# Substitutions in a nanobody against a bacterial DUF4298 domain-containing protein

The target is a DUF4298 domain-containing protein from Bacteria.

Target sequence: MQTNTSTAERLHALAELYEQGQASDLMNRTLDKLLHHEAEQSQAQLNQLEADLAEFEHQYNLSSTEFYRQYQAGQMGDDMDYVEWASLVRMADNLKKRLRLLSGEASE

Starting nanobody (VHH), numbered sequentially along the chain: QLQLVESGGGLVQAGGSMRLSCAASGTIYTYLVGWHRQAPGKQRELVAKILDEAIYYDDSVKGRFTISRDNTKNTVYLQMNSLKVEDTAVYYCAADRGAKKEWDYWGQGTQVTVSS

Predicted structure:
């Protein structure tokens, strides 16, 4: 039948099935595989970003943490390298947050 | 290895518009992606590049060309408006990792010809 149920709402319904002990073996294996794949993909992307950040840190002899602090304070100027470096910092932070959600280890 | 394929080139009258596409064989989210061009007898030059929200344009195309990215399709676009005969070139898509400024991956190029 038609439904306007969002993916997020469907996932919530699945969580309720698990809490009630009604998850099938197929559901377990499928969800484990999906979460593992998403975490592996995000970890690979984060590894790539961290290597790129290290290259900027080496080139400018400045940590990304200190760079980003100065960048946000308007102290770095308008060199395109700095805009790129700042983007990598934000993207890496976003991936770290995503990995925490996918793993659940940081919450337990 | 990341593979890049350009499309969308062809013949267009001066003043016209054209959109180029660069399709990647894998995720390009973490890459700096750029459009370069090489006119006959000239050196290859960077036209535009994009990394997330960081965008650069060469002065010769600023205001006329727009680079954009669709991460769900692993595709980068170059919208070219107000084309001039001087824009005639082979356009290449390239991808770069980090601060090295060494474009590691290149497409085979697509010809853009602007007639008067």
């Amino acid at each position: 039948m038609q439904t306007n149920t969002s993916t997020a709402e469907r996932l919530h319904a699945l969580a309720e099935l698990y809490e009630q002990g009604q998850a099938s073996d197929l559901m377990n294996r499928t969800l484990d595989k999906l979460l593992h794949h998403e975490a592996e993909q995000s970890q690979a992307q984060l590894n790539q970003l961290e290597a790129d950040l290290a290259e900027f840190e080496h080139q400018y002899n400045l940590s990304s943490t200190e760079f980003y602090r100065q960048y946000q304070a308007g102290q770095m100027g308008d060199d395109m390298d700095y805009v790129e470096w700042a983007s990598l910092v934000r993207m890496a932070d976003n991936l770290k947050k995503r990995l925490r959600l996918l793993s659940g280890e940081a919450s337990e | 290895q990341l593979q890049l394929v350009e499309s969308g080139g062809g013949l267009v009258q001066a003043g016209g518009s054209m959109r180029l596409s660069c399709a990647a064989s894998g995720t390009i989210y973490t890459y700096l992606v750029g459009w370069h061009r090489q006119a006959p007898g000239k050196q290859r030059e960077l036209v535009a590049k994009i990394l997330d929200e960081a965008i650069y344009y060469d002065d010769s195309v600023k205001g006329r060309f727009t680079i954009s990215r669709d991460n769900t399709k692993n595709t980068v676009y170059l919208q070219m408006n107000s084309l001039k005969v001087e824009d005639t070139a082979v356009y290449y898509c390239a991808a770069d990792r980090g601060a090295k400024k060494e474009w590691d991956y290149w497409g085979q190029g697509t010809q853009v010809t602007v007639s008067s």

Every structure and binding outcome described here is predicted by computation rather than measured.

## Trial 1: I55T

Substituting I55T in CDR2 is predicted to weaken binding relative to the starting design, which remains the incumbent. Binder I55 only grazes target M80, and the variant cannot be placed on the target with confidence. So slight a contact does not explain the loss, although the hydrophobic isoleucine may help support the loop.

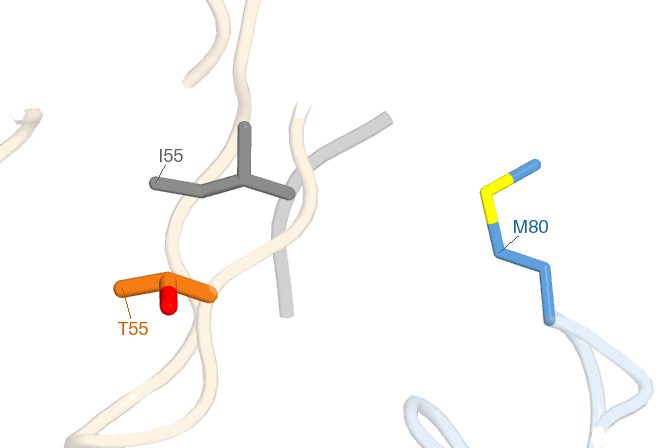
Binder substitution I55T beside target M80, with the old side chain in gray, the new one in orange and the target in blue. Throughout, dashed lines are the polar contacts of just the one model drawn; the text counts only contacts that most of the models share.

## Trial 2: R97Y

R97Y, in CDR3, gives a poorer predicted binder and is dropped. Binder R97 forms a salt bridge with target D52, lies against target Q48 and hydrogen-bonds to its backbone. The variant has no reliable pose. Tyrosine lacks the positive charge that pairs with aspartate, a plausible reason for the decline.

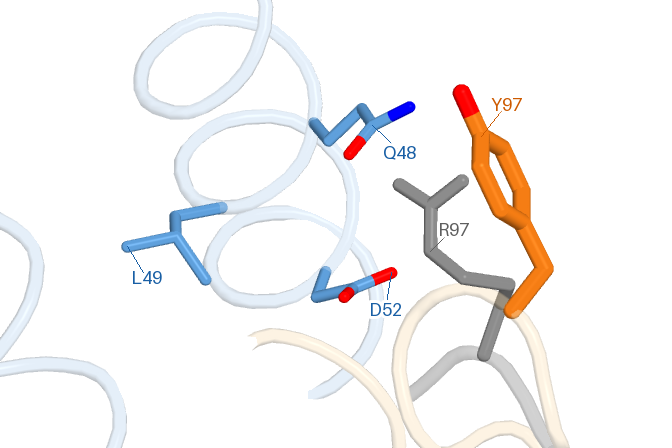
R97Y with target Q48, L49 and D52, the variant superimposed on the earlier design's pose.

## Trial 3: Y29F, L32S, I55T and Y56D

Y29F and L32S in CDR1, together with I55T and Y56D in CDR2, are predicted to destabilize the complex and are not kept. In the incumbent, binder Y29, L32 and Y56 rest against target M91, E84 and M80, respectively. The variant's placement is uncertain. I55T is already unfavorable alone, and Y56D may add to the cost by exchanging an aromatic ring for a negative charge near an acidic patch.

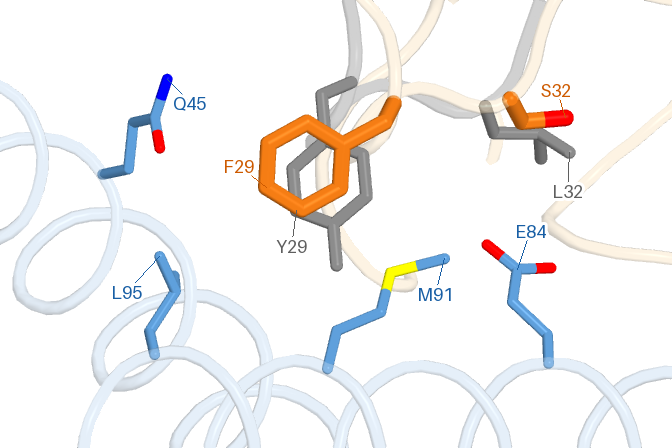
Y29F and L32S with target Q45, E84, M91 and L95.

## Trial 4: Y29F, T30I, L32V and K100G

With Y29F, T30I and L32V in CDR1 and K100G in CDR3, the nanobody is less likely to bind, by the model, and the incumbent stands. Binder T30 contacts target Q45 and L49 and hydrogen-bonds to target Q48, while binder K100 lies against target E55. Isoleucine has no hydroxyl and glycine no side chain, so either loss could matter. No dependable pose emerges, and the effects cannot be separated.

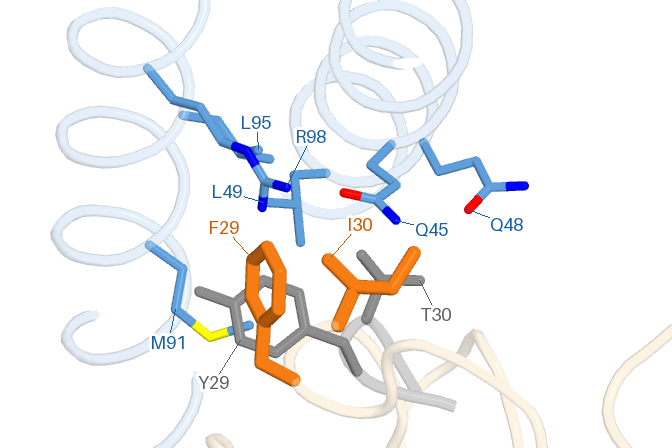
T30I and Y29F with target Q45, Q48, L49, M91, L95 and R98.

## Trial 5: L32T

The CDR1 substitution L32T is predicted to strengthen binding, and the variant becomes the incumbent. Binder L32 presses against target E84, whereas T32 only brushes it. Elsewhere, binder R97 adds close packing to its salt bridge with target D52. A smaller, polar side chain may suit the charged glutamate better than leucine does. The earlier serine and valine at this position come with other substitutions, so neither tests that idea.

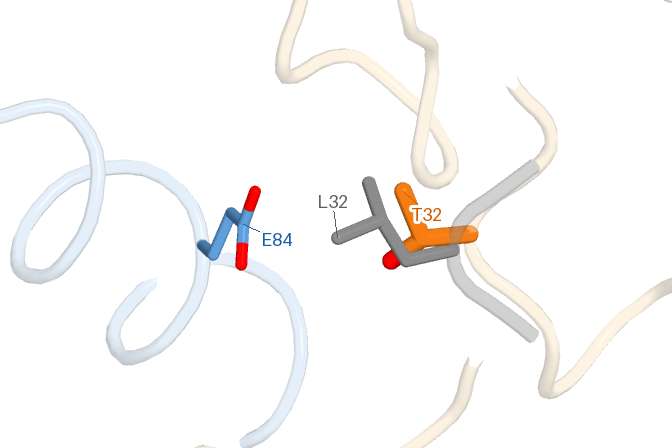
L32T beside target E84.

## Trial 6: A54L

A54L in CDR2 is predicted to diminish binding sharply and is rejected. Binder A54 sits against target V83 and E84; leucine keeps these contacts and also reaches target M80. However, binder K49 loses its packing with target M80, binder R97 its packing with target D52, and binder A99 its backbone hydrogen bond to target E55. The extra bulk probably keeps the rest of the interface from seating closely.

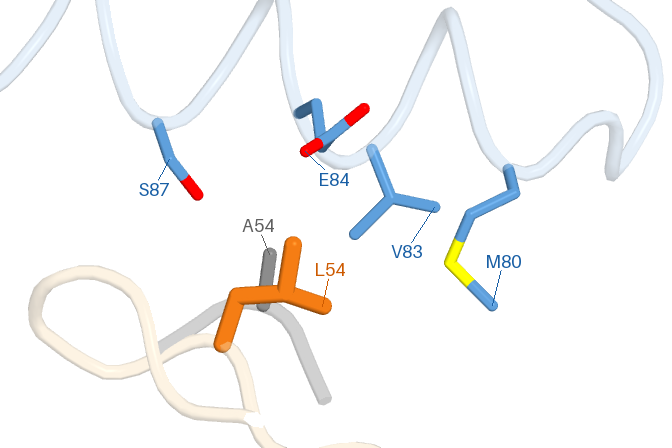
A54L with target M80, V83, E84 and S87.

## Trial 7: T27V, T30I, R97Y and G98R

Combining T27V and T30I in CDR1 with R97Y and G98R in CDR3 yields a much poorer predicted binder, leaving the incumbent in place. The variant has no trustworthy pose. It lacks the side chains behind the hydrogen bond from binder T30 to target Q48 and the salt bridge from binder R97 to target D52. Arginine may also crowd the spot where binder G98 skims target D52, E55 and F56.

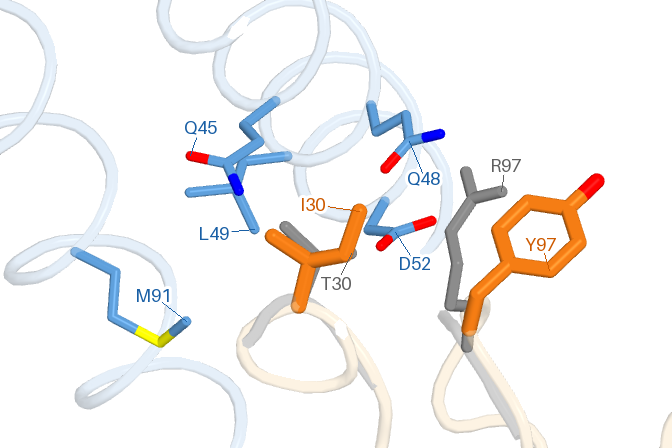
T30I and R97Y with target Q45, Q48, L49, D52 and M91, the variant overlaid on the earlier design's pose.

## Trial 8: Y29F, E53D, K100R and D104E

Y29F in CDR1, E53D in CDR2, and K100R and D104E in CDR3 leave predicted binding about the same, so the incumbent is retained. Binder F29 covers target M91 and L95 as tyrosine does. Binder D53 turns faint contacts into a hydrogen bond to target S87 and a salt bridge with target R90, and binder R100 pairs with target E55. Binder position 104 has no steady contact in either form. The new polar contacts bring no net gain, perhaps because binder R97 loses its packing against target D52.

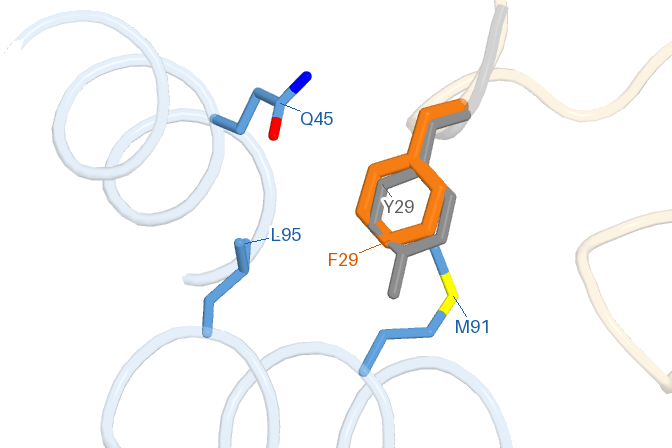
Y29F with target Q45, M91 and L95.

## Trial 9: Y29M, T32I, R97I and G98K

Y29M and T32I in CDR1, with R97I and G98K in CDR3, are predicted to destabilize the complex severely and are discarded. The binder gives up the aromatic ring lying on target M91 and L95, the threonine near target E84, and the arginine paired with target D52. A lysine at the adjacent position does not rescue the set. Without a credible pose, the cost cannot be assigned to any one substitution.

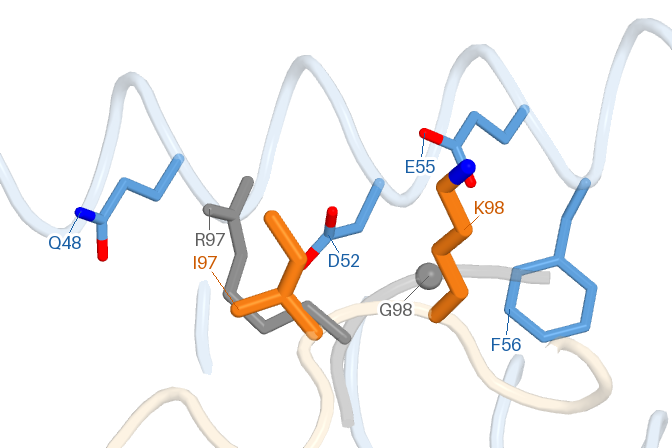
R97I and G98K with target Q48, D52, E55 and F56, the variant superimposed on the earlier design's pose.

## Trial 10: Y29F, E53D, D96Y and K100R

Y29F in CDR1, E53D in CDR2, and D96Y and K100R in CDR3 are predicted to boost binding, and all pass into the new incumbent alongside L32T. Binder D96 has no steady target contact, but Y96 hydrogen-bonds to target E84. Binder D53 again engages target S87 and R90, binder F29 meets target Q45 as well as M91 and L95, and binder R100 only grazes target E55.

Binder L51 gains a backbone hydrogen bond to target S87, binder R97 bonds to the backbone of target Q48, and binder K101 settles against target D81, while binder T30 loses its packing with target Q45. Comparison with trial 8 points toward D96Y, which replaces a negative charge with a hydrogen-bond donor able to reach the glutamate. That remains an inference, because the two variants also differ at position 104.

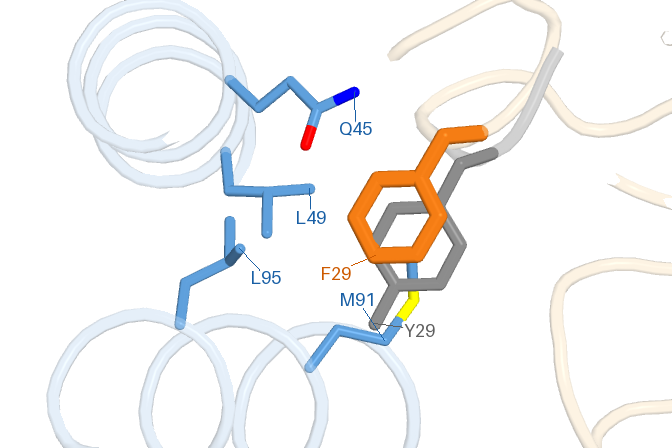
Y29F with target Q45, L49, M91 and L95.

## Trial 11: F29Y

The CDR1 reversion F29Y is predicted to leave binding essentially unchanged, and the incumbent keeps F29. Either ring lies against target Q45, M91 and L95. Binder T30 regains its packing with target Q45, while binder K101 loses its packing with target D81. The shared aromatic ring appears to matter more here than the hydroxyl.

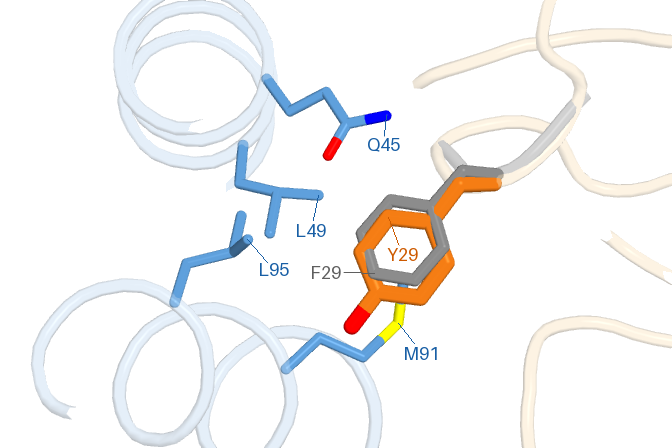
F29Y with target Q45, L49, M91 and L95.

## Trial 12: T27Q, R97L, G98N and A99L

A variant carrying T27Q in CDR1 and R97L, G98N and A99L in CDR3 is far less likely to bind, by the model, and is set aside. In the incumbent, binder R97 holds target Q48 and D52, and binder A99 fits against target E55 and F56 with a backbone hydrogen bond to E55. The variant finds no convincing pose. Removing the charge while enlarging two small neighbors may spoil the loop's fit along the helix.

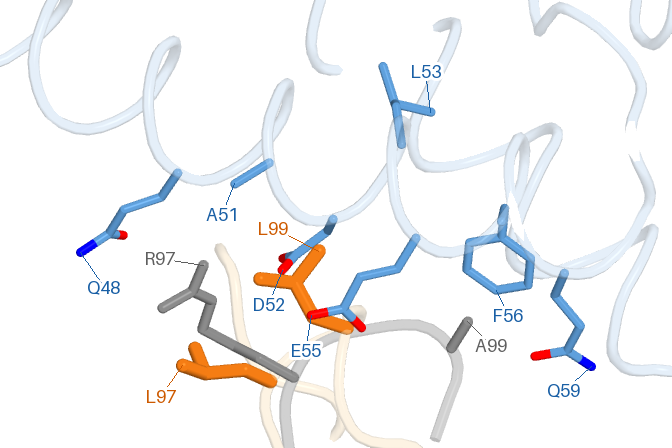
A99L and R97L with target Q48, A51, D52, L53, E55, F56 and Q59, the variant overlaid on the earlier design's pose.

## Trial 13: F29I, K49Y, D53L and K101R

F29I in CDR1, K49Y and D53L in CDR2, and K101R in CDR3 are predicted to weaken binding greatly, and none is retained. Binder I29 touches target Q45 but no longer M91 or L95. Binder Y49 stays against target M80 but offers target E84 a hydrogen bond in place of a salt bridge, and binder L53 forfeits the polar bonds to target S87 and R90. Binder L51 loses its backbone bond to target S87, and binder Y56 its packing with target M80.

Binder R101 forms salt bridges with both target D81 and E84, and the binder's own D52 pairs with target R90. These gains apparently fail to offset the dispersed losses.

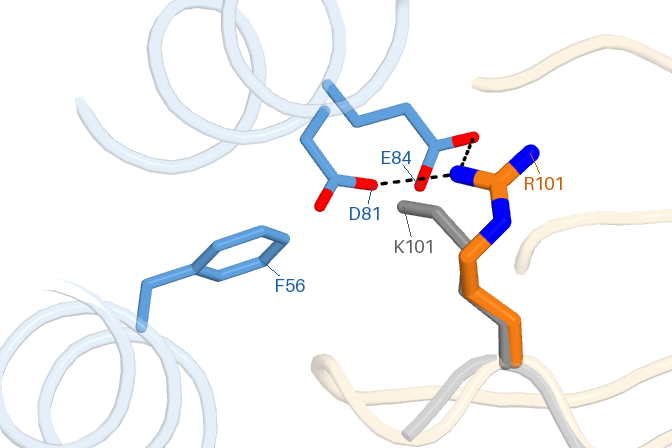
K101R with target F56, D81 and E84.

## Trial 14: R97L

On its own, R97L in CDR3 is predicted to diminish binding, so arginine stays. Leucine lies against target Q45, Q48 and L49 but cannot form the salt bridge to target D52 or the side-chain hydrogen bond to the Q48 backbone. The nanobody shifts: binder F29 leaves target Q45 and M91, and binder T30 switches its hydrogen bond from target Q48 to Q45. This suggests that arginine's polar contacts help hold the binder in register.

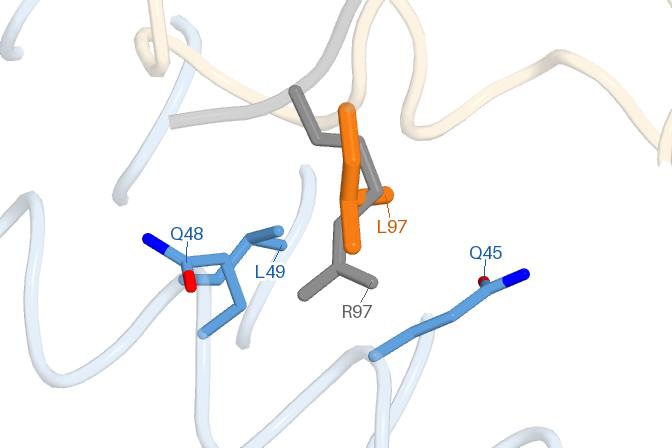
R97L with target Q45, Q48 and L49, the old binder superimposed on the new pose.

## Trial 15: T27H

T27H in CDR1 gives a comparable predicted binder and is not adopted. Threonine and histidine both make only glancing contact with target Q45, although binder T30 gains packing against that residue. Position 27 seems to lie at the rim of the interface, where this exchange matters little.

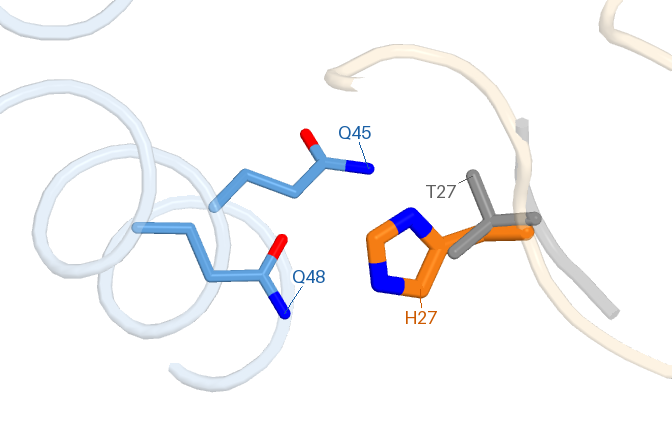
T27H with target Q45 and Q48.

## Trial 16: I55N

The CDR2 substitution I55N is predicted to destabilize the complex, and the incumbent is unchanged. Both side chains scarcely reach target M80, but the neighbors rearrange. Binder L51 trades its backbone hydrogen bond to target S87 for simple packing, and binder A54 loses its contact with target V83. Together with I55T, this suggests that isoleucine supports the shape of CDR2 in a way these polar residues do not.

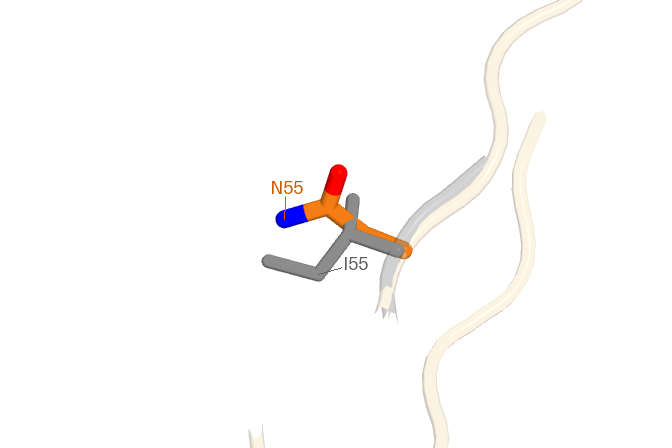
I55N, with no target residue near enough to be drawn.

## Trial 17: F29M, D53K, Y56R and R97I

F29M in CDR1, D53K and Y56R in CDR2, and R97I in CDR3 make a poorer predicted binder, which is not carried forward. In a shifted pose, binder M29 only brushes target M91, and binder I97 contacts target Q48 without reaching target D52. Binder K53 puts a positive charge near target R90, presumably turning attraction into repulsion. Binder R56 keeps target M80 and gains salt bridges with target D81 and E84, but any benefit is hidden in the combination.

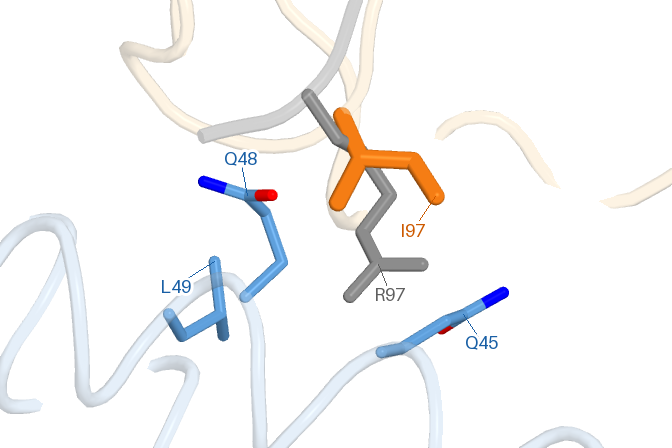
R97I with target Q45, Q48 and L49, the old binder overlaid on the new pose.

## Trial 18: T32A, A54I, I55T and Y56F

T32A in CDR1, with A54I, I55T and Y56F in CDR2, is predicted to weaken binding, and the incumbent holds. Binder A32 and T55 have no steady target contact, binder I54 keeps target V83 but not E84, and binder F56 only skims target M80. Binder K49 also loses its packing with M80, and binder L51 its hold on target S87 and M91. New contacts from binder T27 and T30 to target Q45 appear insufficient to offset this loosening of CDR2.

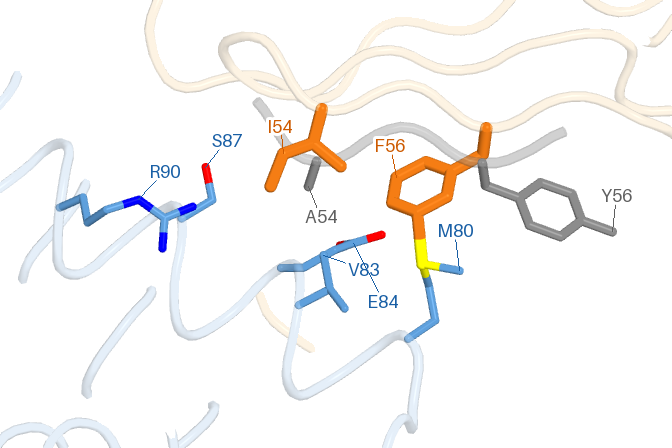
A54I and Y56F with target M80, V83, E84, S87 and R90.

## Final design: Y29F, L32T, E53D, D96Y and K100R

The best design overall is the trial 10 variant. It is a far better predicted binder than the starting nanobody, and its interface is modelled with moderate confidence.

Final sequence: QLQLVESGGGLVQAGGSMRLSCAASGTIFTYTVGWHRQAPGKQRELVAKILDDAIYYDDSVKGRFTISRDNTKNTVYLQMNSLKVEDTAVYYCAAYRGARKEWDYWGQGTQVTVSS

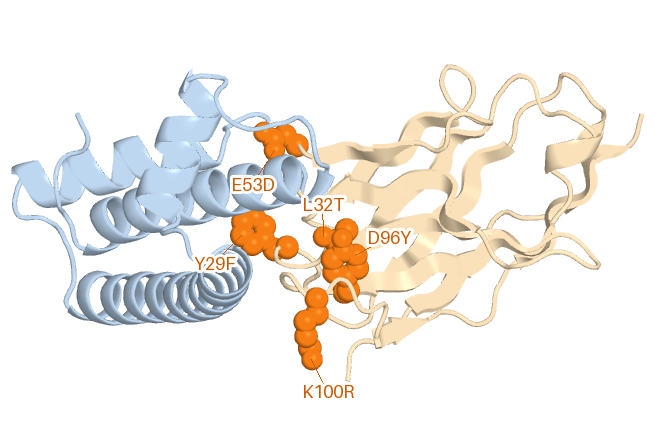
The whole final complex, with the target in pale blue, the binder in pale orange and the side chains that differ from the start as orange spheres.

## What this target wants from a binder

The predictions favor positive charges and hydrogen-bond donors facing the acidic residues of the target's helices. The clearest case is binder R97, which pairs with target D52 and bonds to the backbone of target Q48. Binder K49 and Y96 engage target E84, and binder K101 pairs with target D81. Beside E84, threonine is preferred to leucine at binder position 32. Binder T30 bonds to target Q48, and binder D53 complements target S87 and R90, although neither is tested alone.

For packing, the predictions favor phenylalanine or tyrosine at binder position 29 over target M91 and L95. Binder L51 lies against target E84, L88 and M91, and binder Y56 against target M80. Alanines at binder positions 54 and 99 fit where the loops approach the helices closely, while position 27 accepts threonine or histidine.

The predictions argue against uncharged replacements for binder R97, added bulk at A54 and polar replacements for I55. Less directly, they also disfavor a nonaromatic residue at binder position 29, larger side chains at 98 and 99, and a positive charge facing target R90. An added contact is no guarantee of stronger predicted binding, particularly when existing contacts are lost with it.